# Side-chain substitutions in a minibinder against a Marinobacterium dehydrogenase

The site on this Marinobacterium dehydrogenase is a mostly helical surface where charged, polar and nonpolar side chains lie close together. A binder has to fit that surface while compensating for the water that each buried polar group gives up.

Target sequence: MKIQPKPSIVPLPAPRFLPRRTRTKLLPLEPCVTNSHAFHLNLLKIAYNNLTQQADFKDDQVESVNIEFLNQFASLVEAYEQHQPGAYDQGQDVLVRMVRSYPQYVHLVARDLFWLFGGECLHFMSDEEIGQFQQLDEALSEAEAQQHEVDYLQLRQAVLDPGSDTRH

Starting design, a helical minibinder of 72 residues: SEEEEHELEMKRFLLLRRIAELLKKLEEKGDDENYMKAASFYEKVAEVDVEEILKMERYFPQKFGAVEKKYQ

The predicted pose of the binder on its target:
């Protein structure tokens, strides 16, 4: 765990996740986000942290289904942080469930995450959005092929916001 | 109908074969992150209800077209 302070993400079952630090305590953000993995990990943590502040998740009388979802989300954050092979399956499941069961909170999730996990998540993206992220992936691949050191955030801003491409 | 369902299952099979070909290339090239993403997509295509197969057929080239091109 590279997060400071170290949040306790209890793997499961319910007592290991229920009213734990992973549900009621904010996850520490990565201090420097110059690569794609760290950038997306921070987006996941931001979404999780914002979700824990919402009424459905905030008190001791929260319904068990909402607690279970929050634990599922926390498990995804840990799986992605640890580069677990199943993280992309978990990501798709969490985001689809969020759209179907928590549509009021979907705005808390960056669109980058829908693209990252793909699969059924693409159902919720416009063709224009998909095209923009395709361009970003192509630019990243080209930069890596040329062995350039990549600042992912700068690349993302250049590709996804070309209309205000002075970066000021 | 049974005919529509059979047609969709054939599309599922062909899509799974295409993804498996990509997984082979990704493994050979050591592209672990794209391998994990494509493997996840493979499992999803195998799991979804038949009515979702056309969507998966559309989504695969949208997400992985550049990756396929990179390693052709």
């Amino acid at each position: 765990m590279k997060i400071q302070p170290k949040p306790s993400i209890v793997p499961l079952p319910a007592p290991r996740f229920l009213p734990r630090r992973t549900r009621t305590k904010l996850l520490p953000l990565e201090p420097c986000v110059t690569n794609s993995h760290a950038f997306h990990l921070n987006l996941l943590k931001i979404a999780y942290n914002n979700l824990t502040q919402q009424a459905d998740f905030k008190d001791d009388q929260v319904e068990s289904v909402n607690i279970e979802f929050l634990n599922q989300f926390a498990s995804l954050v840990e799986a992605y942080e640890q580069h677990q092979p199943g993280a992309y399956d978990q990501g798709q499941d969490v985001l689809v469930r969020m759209v179907r069961s928590y549509p009021q909170y979907v705005h808390l999730v960056a669109r980058d995450l829908f693209w990252l996990f793909g699969g059924e998540c693409l159902h919720f993206m416009s063709d224009e959005e998909i095209g923009q992220f395709q361009q970003l992936d192509e630019a990243l691949s080209e930069a890596e092929a040329q062995q350039h050191e990549v600042d992912y955030l700068q690349l993302r801003q250049a590709v996804l916001d070309p209309g205000s491409d002075t970066r000021h | 109908s049974e005919e529509e369902e059979h047609e969709l299952e054939m599309k599922r099979f062909l899509l799974l074969r295409r993804i498996a070909e990509l997984l082979k290339k990704l493994e050979e090239k050591g592209d672990d992150e794209n391998y994990m993403k494509a493997a996840s997509f493979y499992e999803k295509v195998a799991e979804v209800d038949v009515e979702e197969i056309l969507k998966m057929e559309r989504y695969f080239p949208q997400k992985f077209g550049a990756v396929e091109k990179k390693y052709q």

All structures and binding effects here are computed rather than measured, and may be mistaken. Each variant is compared with the template, meaning the best design up to that point.

## Tyr59Leu

Tyr59Leu leaves the design a much weaker binder in the prediction. In the template, Tyr59 on binder helix 3 rests against the target's Leu122 and His123 and hydrogen-bonds to the histidine. With leucine, no reliable binding mode emerges, suggesting that hydrophobicity alone cannot stand in for tyrosine.

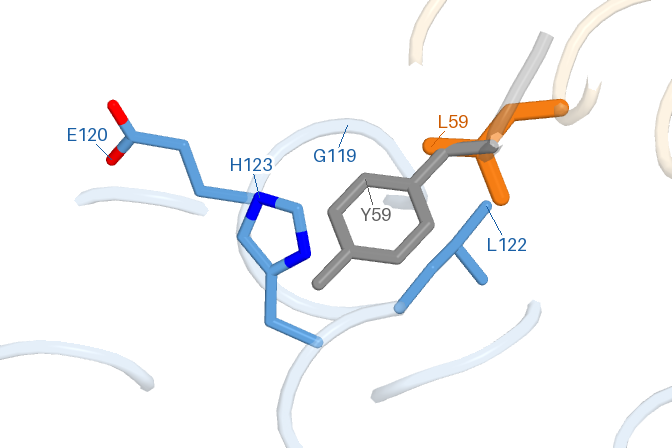
Tyr59Leu, with the old side chain in gray, the new one in orange, and target residues including Leu122 and His123 in blue. The close-ups each come from a single predicted structure, whose polar contacts are dashed; the text goes by what most predictions agree on, which may be fewer bonds.

## Tyr59Glu

The Tyr59Glu variant's computed affinity is far lower than the template's, and its placement on the target is uncertain. Glutamate removes the ring that lies against target Leu122 and His123. It also brings a negative charge near target Glu120, which may add to the cost.

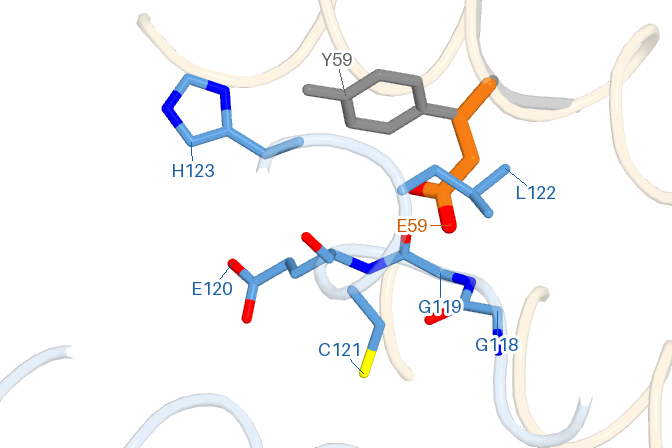
Tyr59Glu laid onto the template's pose, near target Glu120, Leu122 and His123.

## Arg58His

With Arg58His, the binder's modelled hold on the target loosens. Arg58, on binder helix 3, forms a salt bridge with target Asp127. Histidine is shorter and mostly uncharged at neutral pH, so it probably cannot keep that pairing, although the variant's complex is too uncertain to show this.

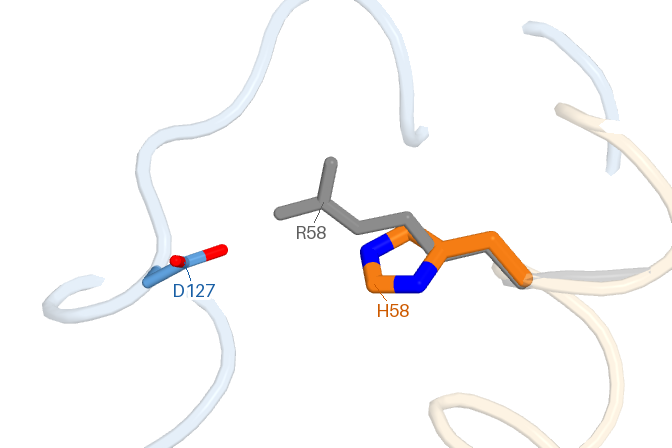
Arg58His laid onto the template's pose, with target Asp127.

## Lys63Ile

Variant Lys63Ile shows a large loss in predicted affinity. Lys63, on binder helix 3, lies against target Trp115 and donates a hydrogen bond to its backbone. Isoleucine is shorter, branched and has no side-chain donor, which may be why the binder no longer settles into a clear position.

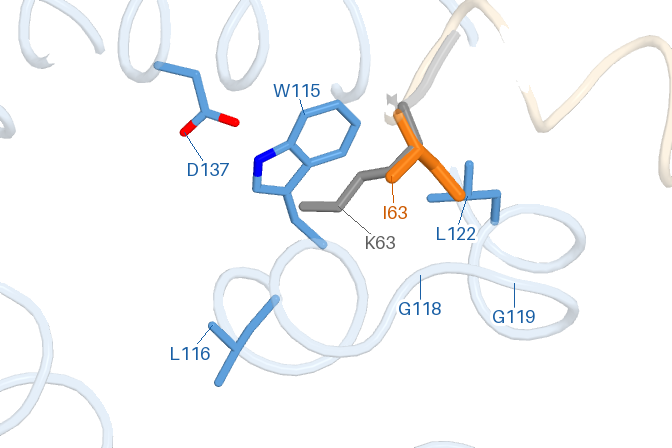
Lys63Ile superimposed on the template's pose, near target Trp115, Leu116 and Asp137.

## Lys44Ile

Lys44Ile is predicted to leave a far weaker binder. Lys44, on binder helix 2, sits against target Glu120, with other acidic residues nearby. No dependable complex is found for isoleucine, whose nonpolar side chain is plausibly a poor neighbour for those carboxylates.

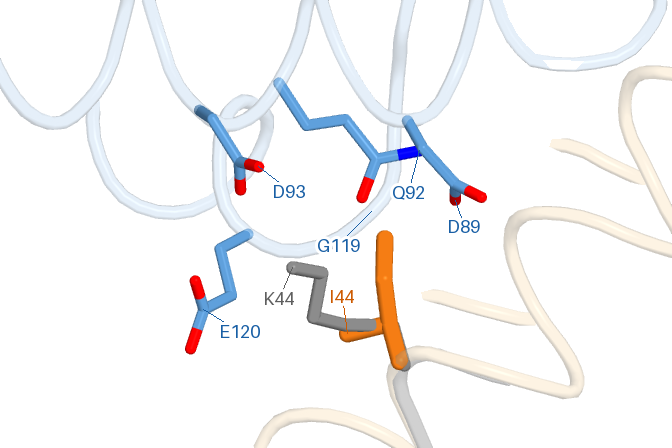
Lys44Ile laid onto the template's pose, among target Asp89, Gln92, Asp93 and Glu120.

## Lys70His

Compared with the template, the Lys70His variant has much lower computed affinity. Lys70, near the end of binder helix 3, only grazes target Ser141, yet the histidine variant cannot be placed with confidence. So faint a contact does not explain so large a loss.

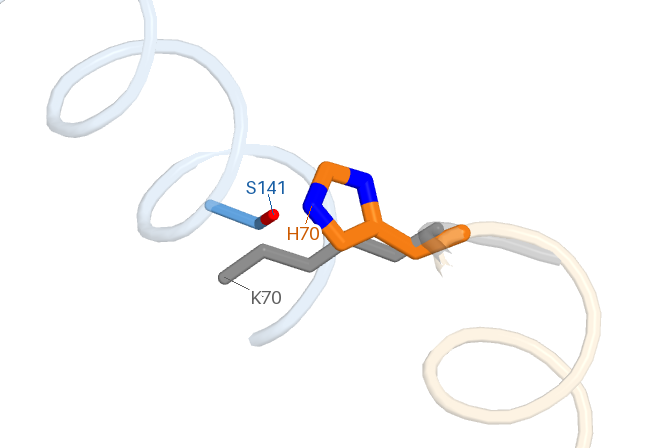
Lys70His superimposed on the template's pose, with target Ser141.

## Gln62Ser

With Gln62Ser, the predicted grip on the target slackens sharply. Gln62, on binder helix 3, leans on target Ile130 and has a backbone-mediated hydrogen bond with target Gln134. The variant's binding mode is unresolved, but serine is probably too short to reach the isoleucine.

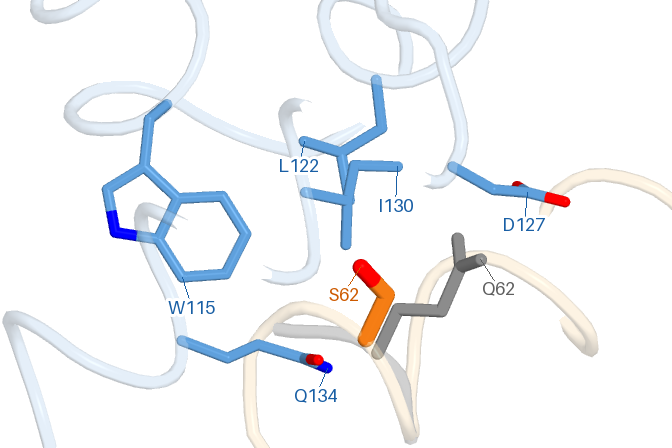
Gln62Ser laid onto the template's pose, near target Asp127, Ile130 and Gln134.

## Lys63Phe

Modelled against the target, Lys63Phe gives a large drop in affinity and no trustworthy arrangement of the two chains. A phenyl ring could in principle lie against target Trp115. However, it cannot supply the lysine's hydrogen bond to that residue's backbone, and it may be too broad for the space.

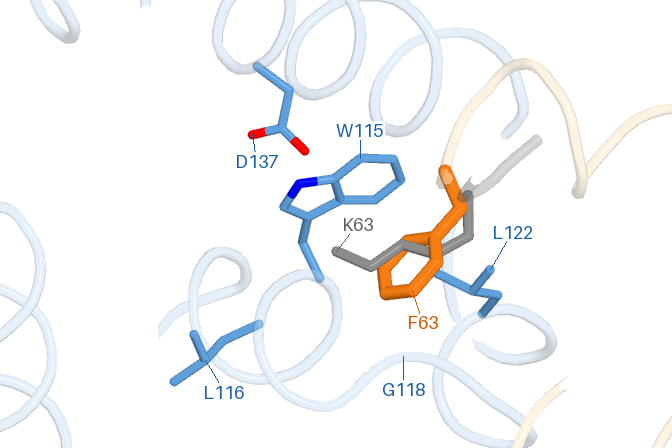
Lys63Phe, with target Trp115, Leu116, Leu122 and Asp137.

## Lys63Arg

Lys63Arg leaves a binder that is expected to be much weaker. Arginine keeps the positive charge and can donate hydrogen bonds, yet it too yields no well-defined complex. Taken with isoleucine and phenylalanine, this suggests that the contact with target Trp115 depends on lysine's particular combination of a slender chain and a compact charged tip.

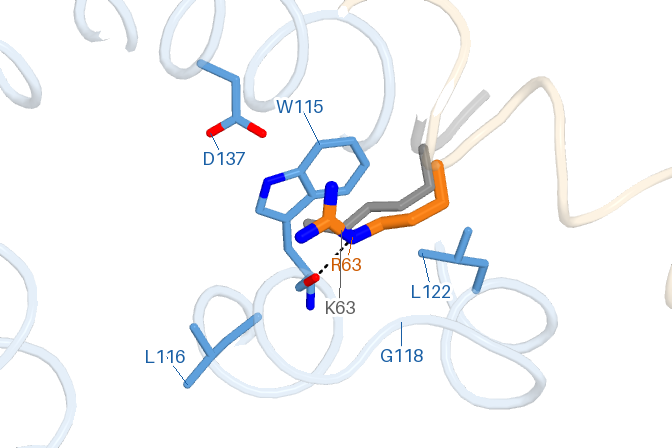
Lys63Arg beside target Trp115, Leu116, Leu122 and Asp137.

## Lys44Arg

The Lys44Arg variant's predicted affinity is higher than that of the template, which until now is the starting design. Where the binder's lysine only rests against target Glu120, arginine forms salt bridges with target Asp89, Asp93 and Glu120. It also hydrogen-bonds to the backbone of target Asp89 and lies against target Gln92.

The broad guanidinium group offers donors in several directions, which probably lets it span an acidic cluster that lysine's single amine cannot. Lys44Arg is carried forward into the template.

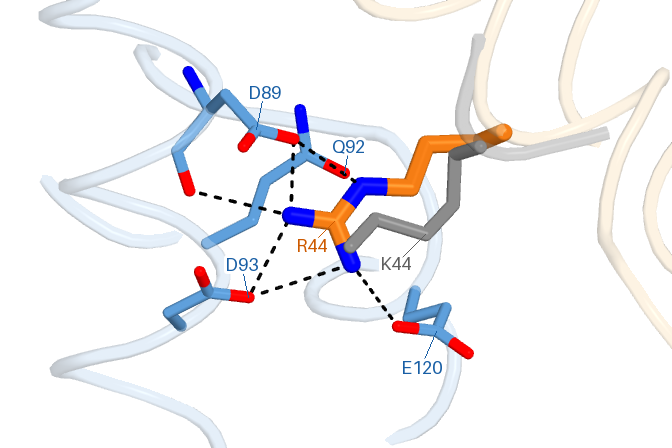
Lys44Arg among target Asp89, Gln92, Asp93 and Glu120.

## Glu43Lys

With Glu43Lys, the binder's computed hold tightens. Glu43, on binder helix 2, sits near the like charge of target Asp89 in the starting design and has no persistent target contact in the current template. Lysine forms a salt bridge with that aspartate, so the gain plausibly comes from replacing a possible repulsion with an attraction. The template becomes Glu43Lys/Lys44Arg.

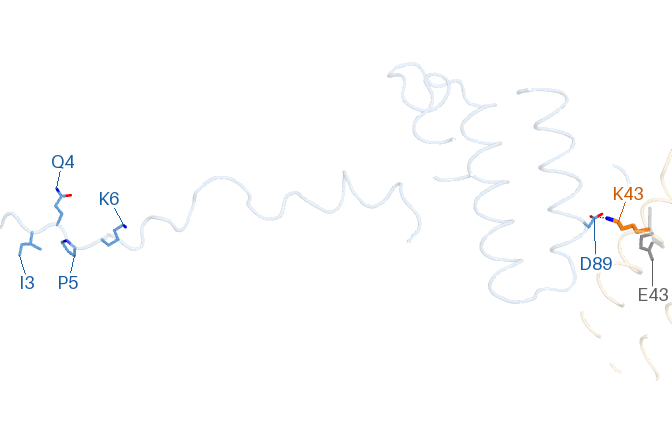
Glu43Lys, with target Asp89 and the target segment from Ile3 to Lys6.

## Lys43Leu

Variant Lys43Leu suffers a large loss in modelled affinity. Leucine cannot make the salt bridge from binder position 43 to target Asp89, and the binder's position becomes uncertain. The missing bridge is unlikely to be the whole cause, since the previous template docks with glutamate here. The position may also favor a polar side chain, and Lys43 stays.

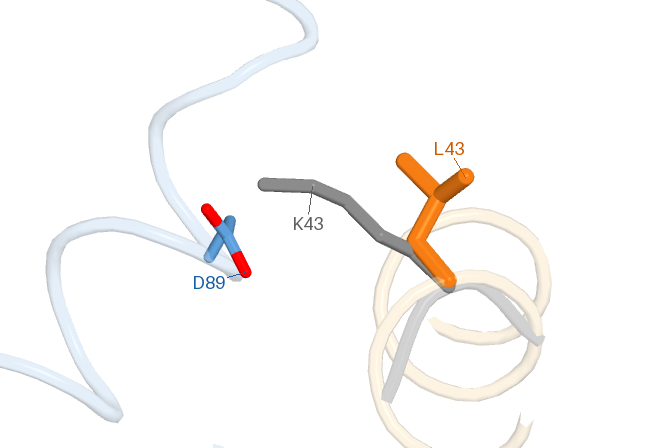
Lys43Leu laid onto the template's pose, with target Asp89.

## Tyr59Phe

Tyr59Phe leaves a binder predicted to be about as good as the template. Phenylalanine keeps the packing against target Leu122 and His123 but loses the hydrogen bond to the histidine. Elsewhere, binder Arg58 regains its salt bridge with target Asp127, which the current template's model lacks.

Set beside the leucine and glutamate results on the starting design, this suggests that the aromatic ring matters more than the hydroxyl. The template keeps Tyr59.

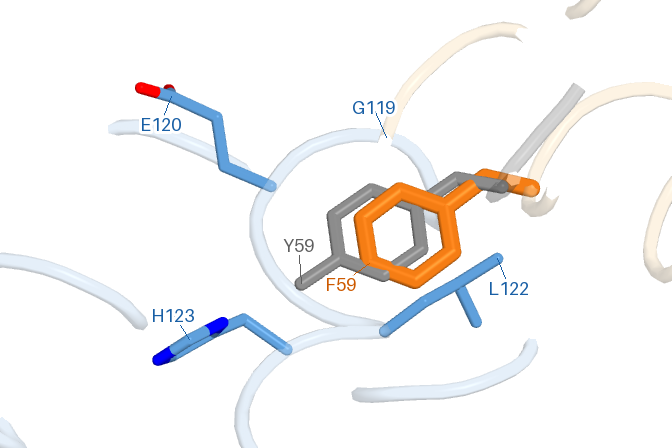
Tyr59Phe beside target Gly119, Glu120, Leu122 and His123.

## Met36Ile

The Met36Ile variant's affinity is computed to be lower than the template's. At this position on binder helix 2, both side chains touch target Pro85 and Tyr88. The difference appears at binder Arg44, which loses its salt bridge with target Glu120 and gains a hydrogen bond to target Gln92. The stiffer, β-branched isoleucine may shift how the helix sits, and Met36 is retained.

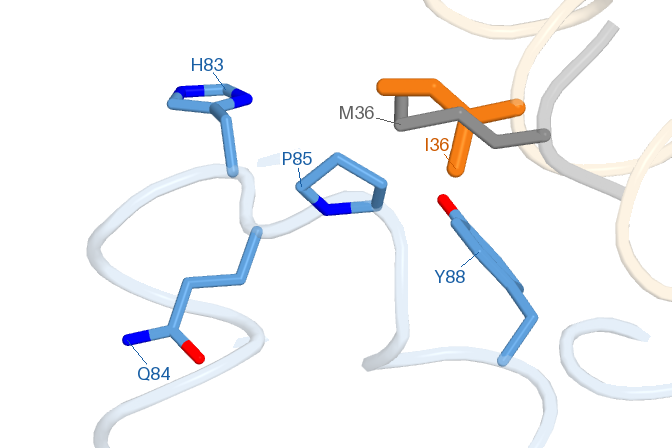
Met36Ile, with target His83, Gln84, Pro85 and Tyr88.

## Lys43Arg

With Lys43Arg, the predicted hold on the target is essentially unchanged. Arginine preserves the salt bridge to target Asp89, and binder Lys55 picks up a contact with target His123. Either positive side chain seems adequate for pairing with this one carboxylate. Lys43 remains in the template.

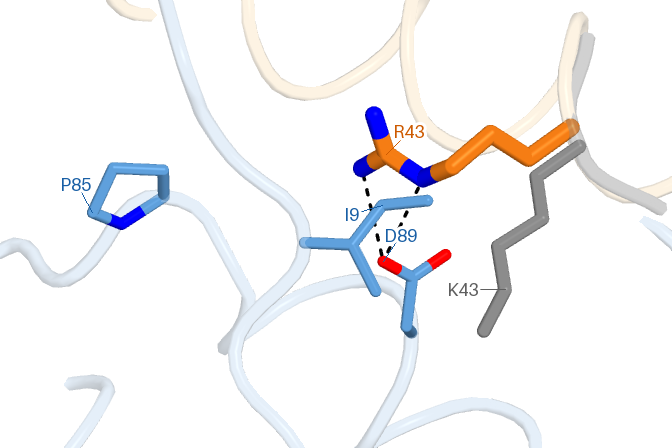
Lys43Arg near target Ile9, Pro85 and Asp89.

## Phe13Glu

Modelled against the target, Phe13Glu gives a gain in affinity. Position 13 lies on binder helix 1, and neither side chain makes a lasting contact with the target, so the contacts do not account for the result. An indirect effect on the binder's own fold or surface is possible. The template becomes Phe13Glu/Glu43Lys/Lys44Arg.

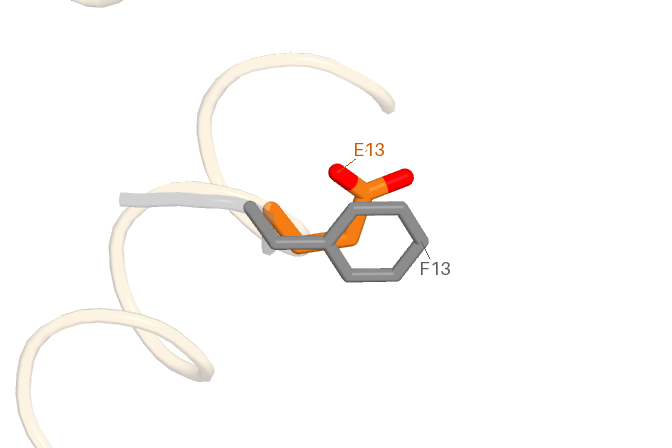
Phe13Glu, with no target residue close enough to be drawn.

## Ser40Lys

Ser40Lys leaves a far weaker binder in the prediction, with no convincing docked arrangement. In the template, Ser40 on binder helix 2 tucks against target Tyr88 and hydrogen-bonds to target Gln92 and to both the side chain and backbone of target Asp89. Lysine's charge might suit the aspartate, but its length probably cannot be accommodated where the chains approach so closely. Ser40 is kept.

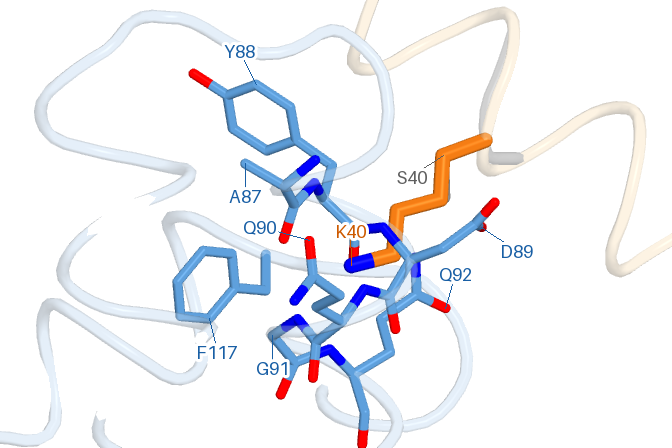
Ser40Lys superimposed on the template's pose, near target Tyr88, Asp89 and Gln92.

## Gln62Lys

The Gln62Lys variant's expected affinity is about the same as the template's. Lysine keeps both the packing against target Ile130 and the backbone-mediated hydrogen bond with target Gln134. It adds a salt bridge to target Asp127, while binder Lys55 comes into contact with target His123.

Together with the serine result, this suggests that reach matters more than charge at binder position 62. The extra salt bridge may only repay the cost of removing water from its charges. The template keeps Gln62.

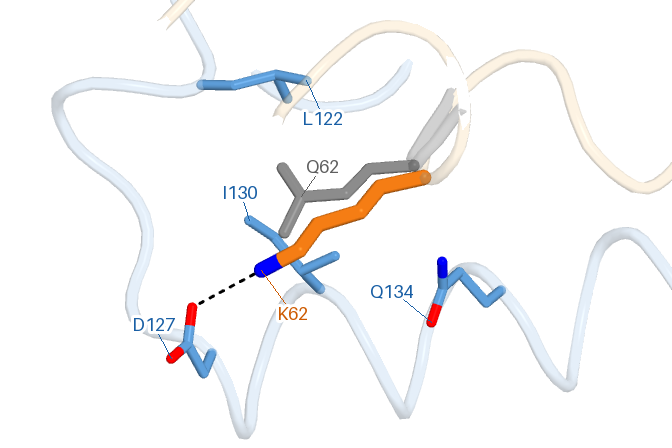
Gln62Lys, with target Leu122, Asp127, Ile130 and Gln134.

## Phe13Glu/Glu43Lys/Lys44Arg

The highest-ranked design in the series is Phe13Glu/Glu43Lys/Lys44Arg. It is predicted to bind far better than the starting design, and its interface is modelled with confidence.

Final sequence: SEEEEHELEMKRELLLRRIAELLKKLEEKGDDENYMKAASFYKRVAEVDVEEILKMERYFPQKFGAVEKKYQ

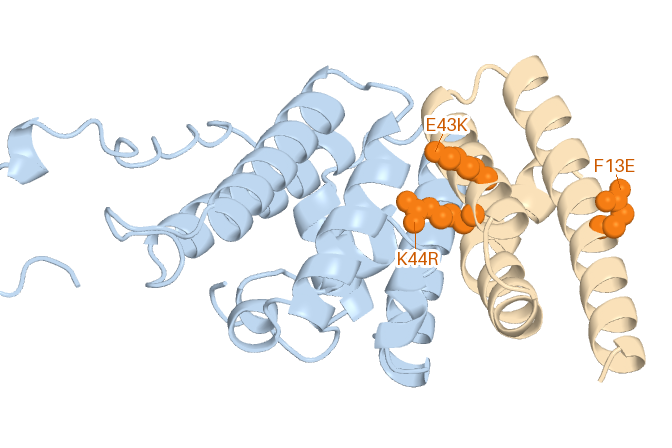
The whole final complex, with the target in pale blue, the binder in pale orange, and the Phe13Glu/Glu43Lys/Lys44Arg side chains as orange spheres.

## What the target asks of a binder

On binder helix 2, the predictions favor positive charge facing the target's Asp89, Asp93 and Glu120: arginine at position 44 to span the cluster, and lysine or arginine at 43 to pair with target Asp89. They prefer small, hydrogen-bonding serine to lysine at 40, and methionine to isoleucine at 36. Binder Glu33 and Lys37 also meet target Tyr88, and binder Phe41 covers target Gly119, but no variant tests these positions.

On binder helix 3, the predictions favor an aromatic ring at 59 against target Leu122 and His123, and specifically lysine at 63 against target Trp115. Position 62 suits a long side chain, glutamine or lysine, that reaches target Ile130, and position 58 suits arginine opposite target Asp127. Binder Glu13 and Lys70 are also preferred, for reasons the contacts do not reveal.

The predictions argue against aliphatic side chains at binder positions 43 and 44, added bulk at 40, loss of the ring at 59, and shorter side chains at 58 and 62. Positive charge appears to help only where the side chain carrying it also fits, so even an exchange between lysine and arginine has to be judged position by position.